Q: What surface of the target does this binder cover? The target is NGG1p interacting factor NIF3 from an Alphaproteobacteria bacterium, and the binder is a nanobody.

Target sequence: MSKWLDSYRVTIFVPLDALEDFILTVSPHIPAFLGTYDHVCWWSENGIEQSRKVKDGVIKRVPCARFECSLPYDEKKVTAFIETAVKPAHPWEEPVIVIQETKNLSPA

Starting nanobody: QVQLQESGGGLVQPGGSLRLSCAASGDIFKFKLSGWYRQSPGKQRELVATIISNGIAEHVYSVKGRFTISRENAKNAWYLQMNSLKPEDTGVYYCHAREPRKPGSWGQGTQVTVSS

Modelled complex:
Amino acid sequence: MSKWLDSYRVTIFVPLDALEDFILTVSPHIPAFLGTYDHVCWWSENGIEQSRKVKDGVIKRVPCARFECSLPYDEKKVTAFIETAVKPAHPWEEPVIVIQETKNLSPA
Amino acid sequence: QVQLQESGGGLVQPGGSLRLSCAASGDIFKFKLSGWYRQSPGKQRELVATIISNGIAEHVYSVKGRFTISRENAKNAWYLQMNSLKPEDTGVYYCHAREPRKPGSWGQGTQVTVSS
């Protein structure tokens, strides 16, 4: 029977020209927690990230993918994933990373 | 501007080994992710392996167990050890690196030919 699992949804914006190597590097660290498959992630490539470094005055726009995965409801595991895999693999020093508390449905 | 130079390609028989090197030159360069891509005749360039600054290395399935990427941060260099080479590994191998907030840099490529 399917169960409702507490989880974290992690959303990361990744420049398109870094997307393939980011996925290869990061996805092995996504555990099999929703079923029998690990490496489970998804993305869309239609995004634009806009930012300005404070005091530089220049707005920049970068084509980005919205990359997402679900992780177990364990802050230590999410922190380790971000600090040891995501940040080192990401081309920016201050990537946008959003963490949401979610429910996932485990397959029967 | 970062410039990347590959070396170590060549002709080798099936089952043989080659070691590719990529050296970065130019301005002082700190890269978070570096890697190797390859392009077989008539095909698109494909990712082979990545390595990040903390040493985590990942390889595509088709080369896992045969190829090993490594890096020397002090030299701005990284390597691809290729063992148990197969004819399908034939292609031009490109090194790749990313600086923060810039498009990635590519080498000019080194030919690897696996043929009897």

A: It covers a mostly helical patch and an adjoining loop. The target offers acidic Asp17 and Asp21, a largely nonpolar surface around Leu24, Thr25, Pro88 and Ala89, and accessible backbone at Lys87, His90 and Trp92. Numbering is sequential along each chain, not an antibody scheme. All structures here are computed, so every effect on binding is a prediction rather than a measurement.

Q: With the starting nanobody as the parent sequence, is I52D+H59Q likely to strengthen binding?

A: No, it probably weakens it greatly. In CDR2, the binder's Ile52 rests against target Thr25, Pro88 and Ala89, while its His59 only grazes target Leu24. The variant has no reliable placement on the target. A charge in that largely nonpolar spot is a plausible cause, though this trial cannot separate the replacements.

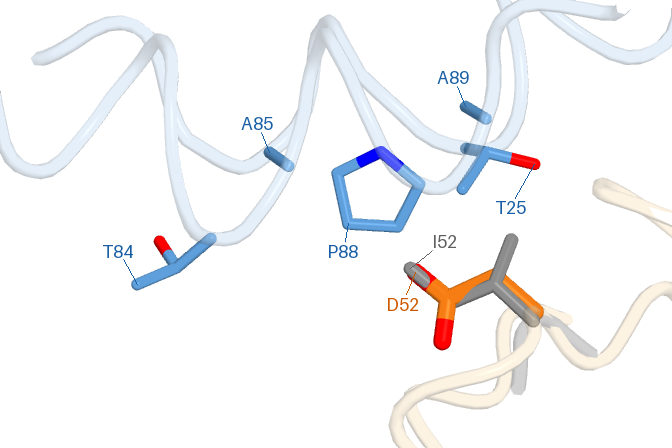
I52D overlaid on the parent's pose near target Thr25, Pro88 and Ala89, with the old side chain gray, the new one orange and target residues blue. The close-ups each come from a single predicted structure, whose polar contacts are dashed; only those that persist from model to model count as bonds in the text.

Q: How does I52E alone look for binding?

A: Poor; predicted binding deteriorates sharply, and no dependable pose emerges. Glutamate reaches farther than aspartate but still brings a carboxylate, which is costly to strip of water. Target Pro88 and Ala89 presumably offer nothing to repay that cost.

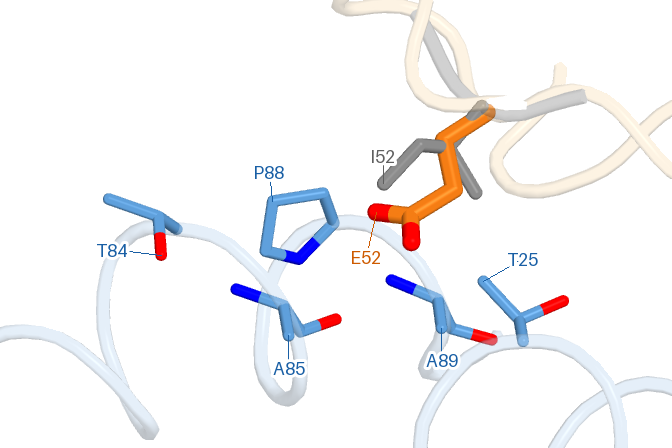
I52E overlaid on the parent's pose, beside target Thr25, Thr84, Pro88 and Ala89.

Q: Tell me whether P103F leaves binding better or worse than in the parent sequence.

A: Much worse, by prediction. The binder's Pro103, in CDR3, only brushes target Asp17, so its contacts do not explain why the variant's placement becomes uncertain. Proline may help shape the loop, or phenylalanine may be too bulky.

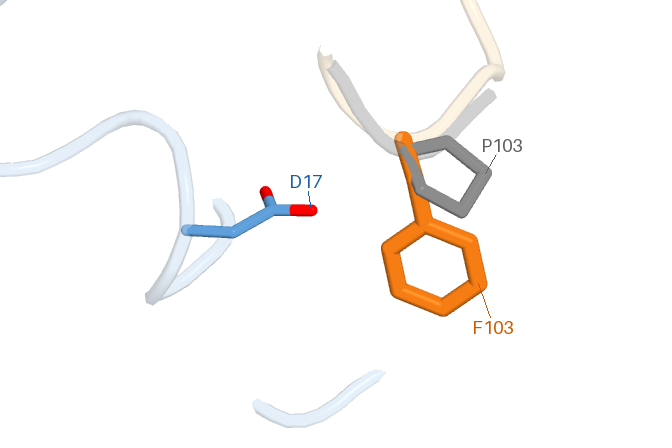
P103F overlaid on the parent's pose, near target Asp17.

Q: Assuming K32R+P100G were built, would it beat the parent sequence?

A: Probably not; it would fall far short. The binder's Lys32, in CDR1, hydrogen-bonds to the backbone of target Lys87, His90 and Trp92 and leans on Pro88. Binder Pro100 skims target Pro91 and Glu93. The new contacts cannot be trusted, but arginine's broad, flat tip may not fit where lysine's compact one does, and glycine may loosen CDR3.

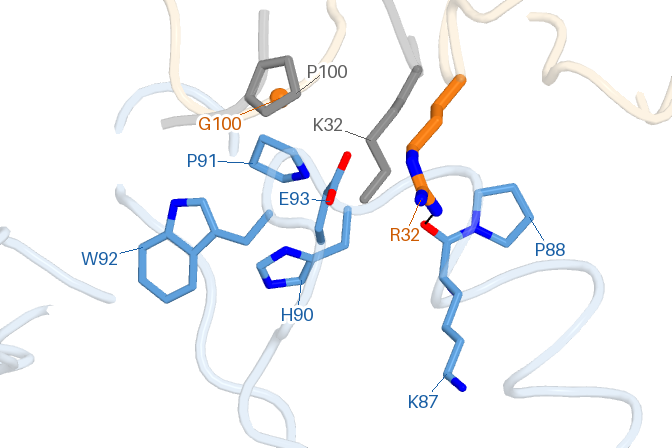
K32R+P100G with target Lys87, Pro88 and the stretch from His90 to Glu93.

Q: Is N54T+P100L likely to strengthen binding?

A: No, it probably weakens it. The binder's Asn54, in CDR2, hydrogen-bonds to the backbone of target Thr84, and its Pro100 lies at the fringe of the target loop. With no clear pose for the variant, either a shorter reach at 54 or the loss of proline's stiffness could be responsible.

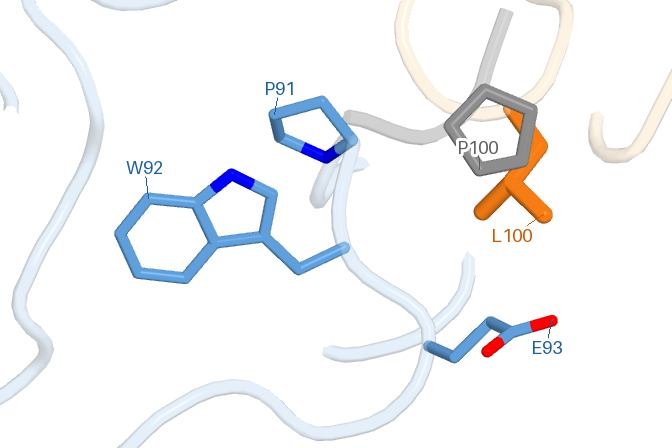
P100L near target Pro91, Trp92 and Glu93.

Q: How does E99Q+R101D look?

A: Promising: predicted binding improves greatly, and this becomes the parent sequence. Both original CDR3 residues have only glancing contact with target Pro91, as does binder Arg101 with target Glu94. The new Gln99 stays marginal, but Asp101 forms a backbone-to-backbone hydrogen bond with target Pro91.

The pose also shifts. The binder's framework Tyr37 now meets target Leu24 and hydrogen-bonds to Thr25. Its Leu33 moves from target Asp21 and Ala89 onto Pro88, which binder Lys32 no longer presses against. The gain may come from this reseating as a whole, and neither replacement can be credited alone.

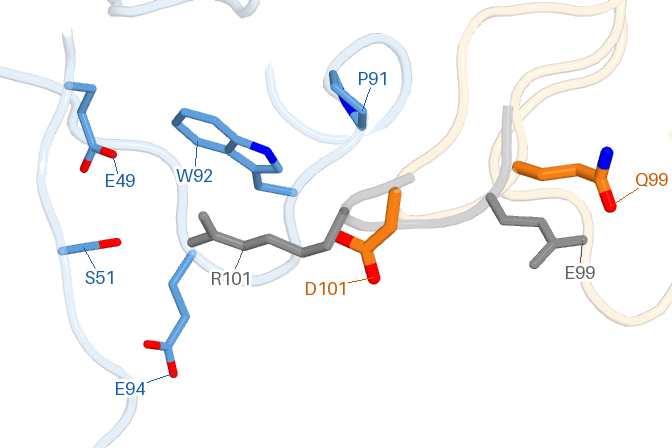
E99Q+R101D with target Pro91, Trp92 and Glu94.

Q: Does L33Y+P100W+D101S leave binding better or worse?

A: Far worse, the prediction says, with no settled pose. In the parent sequence, Leu33 of CDR1 sits against target Pro88, binder Pro100 grazes target Pro91, and binder Asp101 makes the backbone bond. The large aromatic rings may crowd the interface. Serine could in principle keep a backbone bond, so its role is unclear.

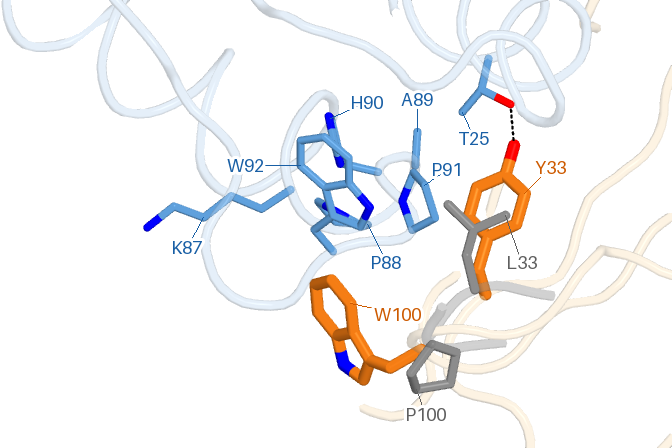
L33Y+P100W with target Thr25 and the stretch from Lys87 to Trp92.

Q: If L33A+R98S+G104D were built, would it outdo the parent sequence?

A: Probably not; it would lag far behind. In the shifted pose, the binder's Arg98 in CDR3 forms a salt bridge with target Asp21, bonds to the backbone of Ala89 and lies against Pro91. The backbone of binder Gly104 also bonds to target Asp21. The variant cannot be placed with confidence, but its Asp104 might repel that acid, and its Ala33 would offer target Pro88 less surface.

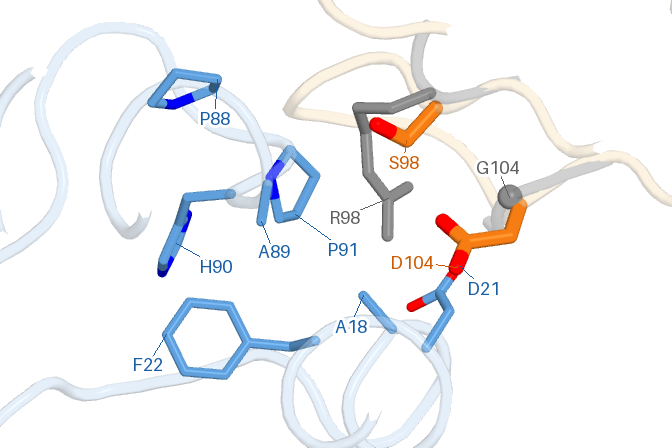
R98S+G104D overlaid on the parent's pose, near target Asp21, Ala89 and Pro91.

Q: Is L33D+D101F+P103T likely to strengthen binding?

A: No, it probably weakens it severely, and the binding mode is unresolved. The binder's Asp33 puts a charge where leucine covers the nonpolar ring of target Pro88. Its Phe101 and Thr103 might also reshape CDR3, which in the parent sequence bonds to target Pro91 and brushes Asp17.

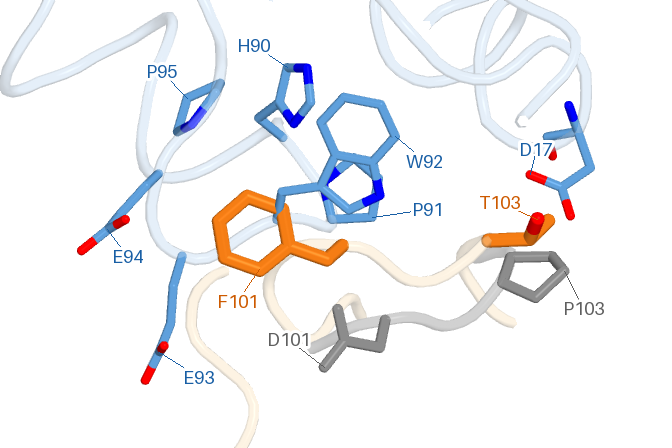
D101F+P103T overlaid on the parent's pose, with target Asp17 and His90 through Pro95.

Q: How does R98V look for binding?

A: Promising: modelled binding improves, so Val98 joins the parent sequence. Valine gives up arginine's salt bridge, backbone bond and contact with target Pro91, and simply nestles against target Ala89. The binder's His96 and Gly104 also lose their hydrogen bonds to target Asp21. In exchange, binder Lys32, Leu33 and Ile52 gain contact with target Pro88, Ala89 and Thr84, respectively. A compact hydrophobic side chain seems to allow a closer fit, worth more here than the polar bonds it displaces.

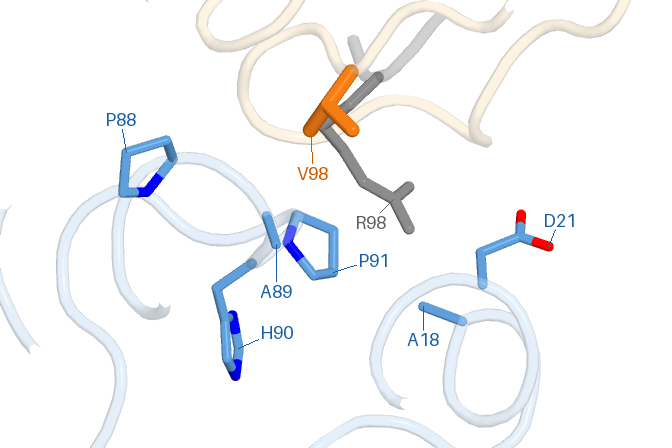
R98V with target Asp21, Pro88, Ala89 and Pro91.

Q: Tell me whether L33I+T50S+I56V makes binding better or worse.

A: Considerably worse, as computed, with no convincing pose. The binder's Leu33 now covers target Pro88 and Ala89, whereas its Thr50 and Ile56 in CDR2 hardly reach target Thr25 and Thr84, respectively. Isoleucine branches closer to the backbone than leucine and may fit poorly at 33, though this trial does not isolate it.

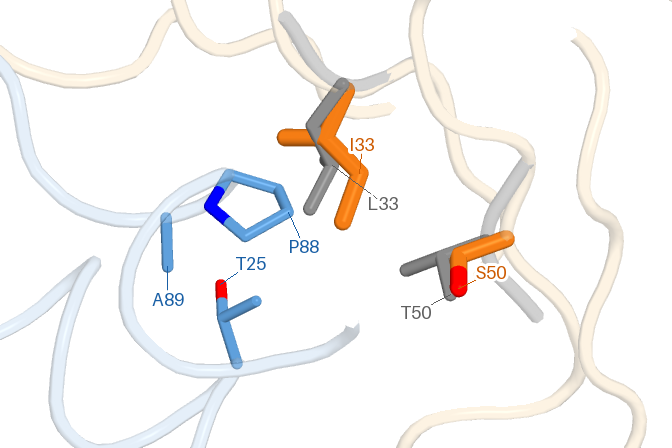
L33I+T50S with target Thr25, Pro88 and Ala89.

Q: Assuming A57T were built, would it beat the parent sequence?

A: Probably not; they would be about even. Neither alanine nor threonine at this CDR2 position keeps a steady contact with the target, and the parent sequence retains Ala57.

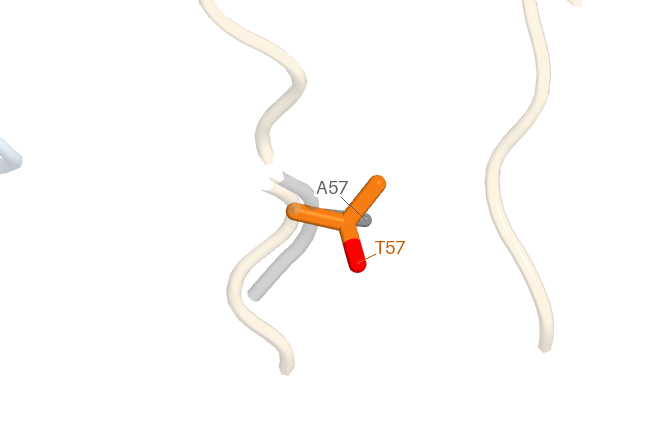
A57T, with no target residue close enough to be drawn.

Q: Is I52Y+Q99Y+D101N likely to strengthen binding?

A: No, it probably weakens it a great deal. The binder's Ile52 fits against target Thr84 and Pro88, while its Gln99 grazes target Pro91 and its Asp101 bonds to that residue's backbone. The variant's position is too uncertain to show new contacts. Tyrosine may be too large at 52, but the CDR3 replacements could contribute.

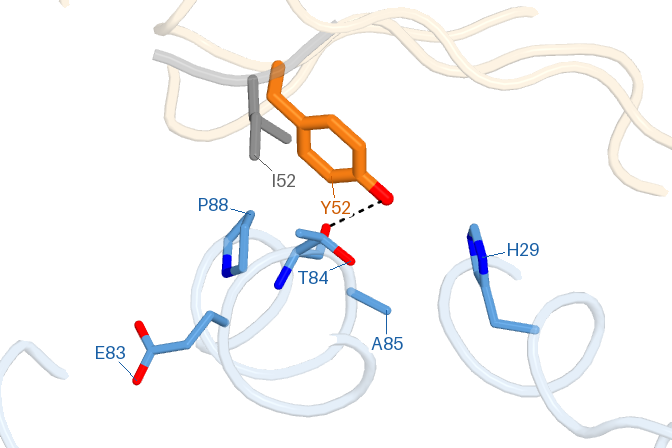
I52Y near target His29, Thr84 and Pro88.

Q: How does F29S+S53R+E58Q look?

A: Promising: binding is expected to improve, and all three replacements enter the parent sequence. In CDR2, Ser53 has no lasting target contact, but Arg53 forms a salt bridge with target Glu93. Binder Gln58 keeps glutamate's contact with target His29 and adds a hydrogen bond to Thr84, plausibly because an amide can donate as well as accept. Binder position 29, in CDR1, has no steady contact before or after. The new polar bonds may explain the gain, though no replacement is tested alone.

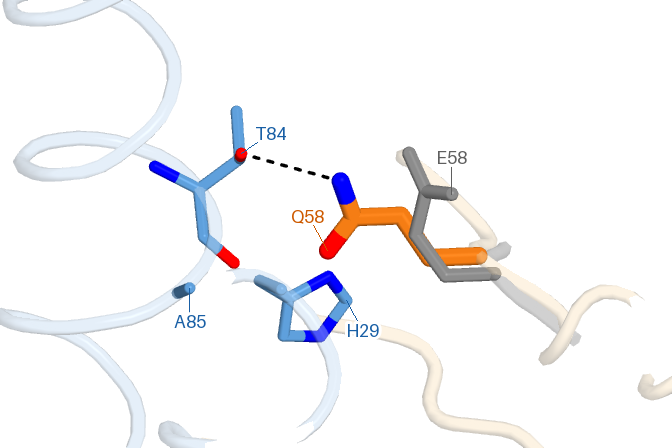
E58Q with target His29, Thr84 and Ala85.

Q: Does I52F+D101W leave binding better or worse?

A: Much worse, according to the prediction. The binder's Phe52 still meets target Thr84 and Pro88, and its Trp101 keeps the backbone bond to target Pro91 while adding contact with Trp92. Its framework Leu47 loses contact with target Thr25, which hardly explains so large a drop. The bulky rings may strain the fit.

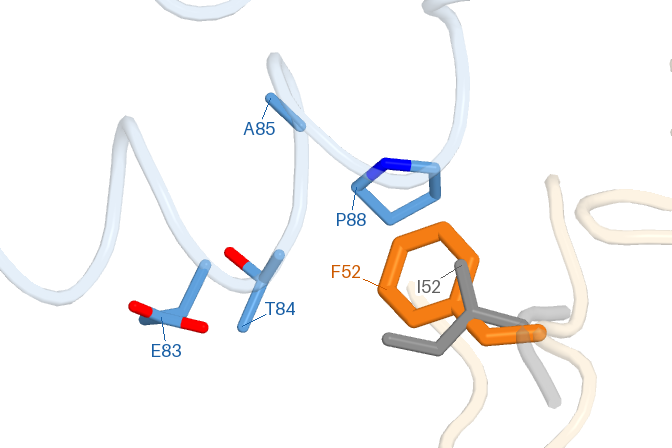
I52F with target Glu83, Thr84, Ala85 and Pro88.

Q: Would I56H, if built, beat the parent sequence?

A: Probably not; the two would be roughly level. Histidine rests against target Thr84 just as isoleucine does, suggesting some tolerance at this CDR2 position. Ile56 stays.

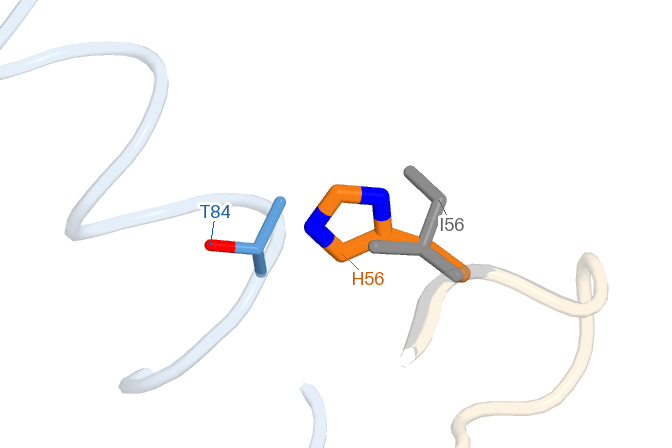
I56H beside target Thr84.

Q: Which design comes out best overall?

A: The one carrying F29S+S53R+E58Q+R98V+E99Q+R101D. It is predicted to bind far better than the starting nanobody, and its interface is modelled with confidence.

Final sequence: QVQLQESGGGLVQPGGSLRLSCAASGDISKFKLSGWYRQSPGKQRELVATIIRNGIAQHVYSVKGRFTISRENAKNAWYLQMNSLKPEDTGVYYCHAVQPDKPGSWGQGTQVTVSS

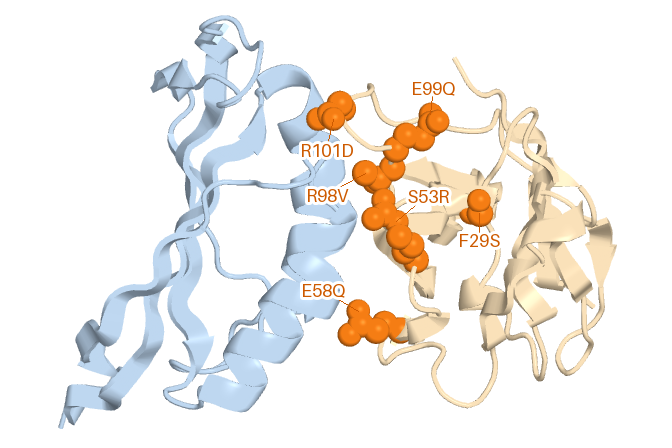
The whole final complex, with the target pale blue, the binder pale orange and side chains that differ from the start as orange spheres.

Q: What does this target want from a binder?

A: The predictions favor modest aliphatic side chains over target Thr84, Pro88 and Ala89, supplied by the binder's Leu33, Ile52 and Val98. Beside that core, they favor hydrogen bonds to the target's backbone, from the side chain of binder Lys32 and the backbone of binder Asp101.

Around the rim, the favored design pairs its Arg53 with target Glu93 and its Gln58 with target His29 and Thr84. The framework takes part too: Tyr37 and Leu47 cover target Leu24, Thr25 and Pro28, while Trp106 bonds to target Asp21.

The predictions argue against an acid at binder position 52 and phenylalanine at 103. Variants with aromatic rings at 52, or with Lys32, Leu33 or Pro100 replaced, also fare badly, although each carries other replacements too. Near the nonpolar core, a snug fit appears to matter more than added bulk or keeping a salt bridge.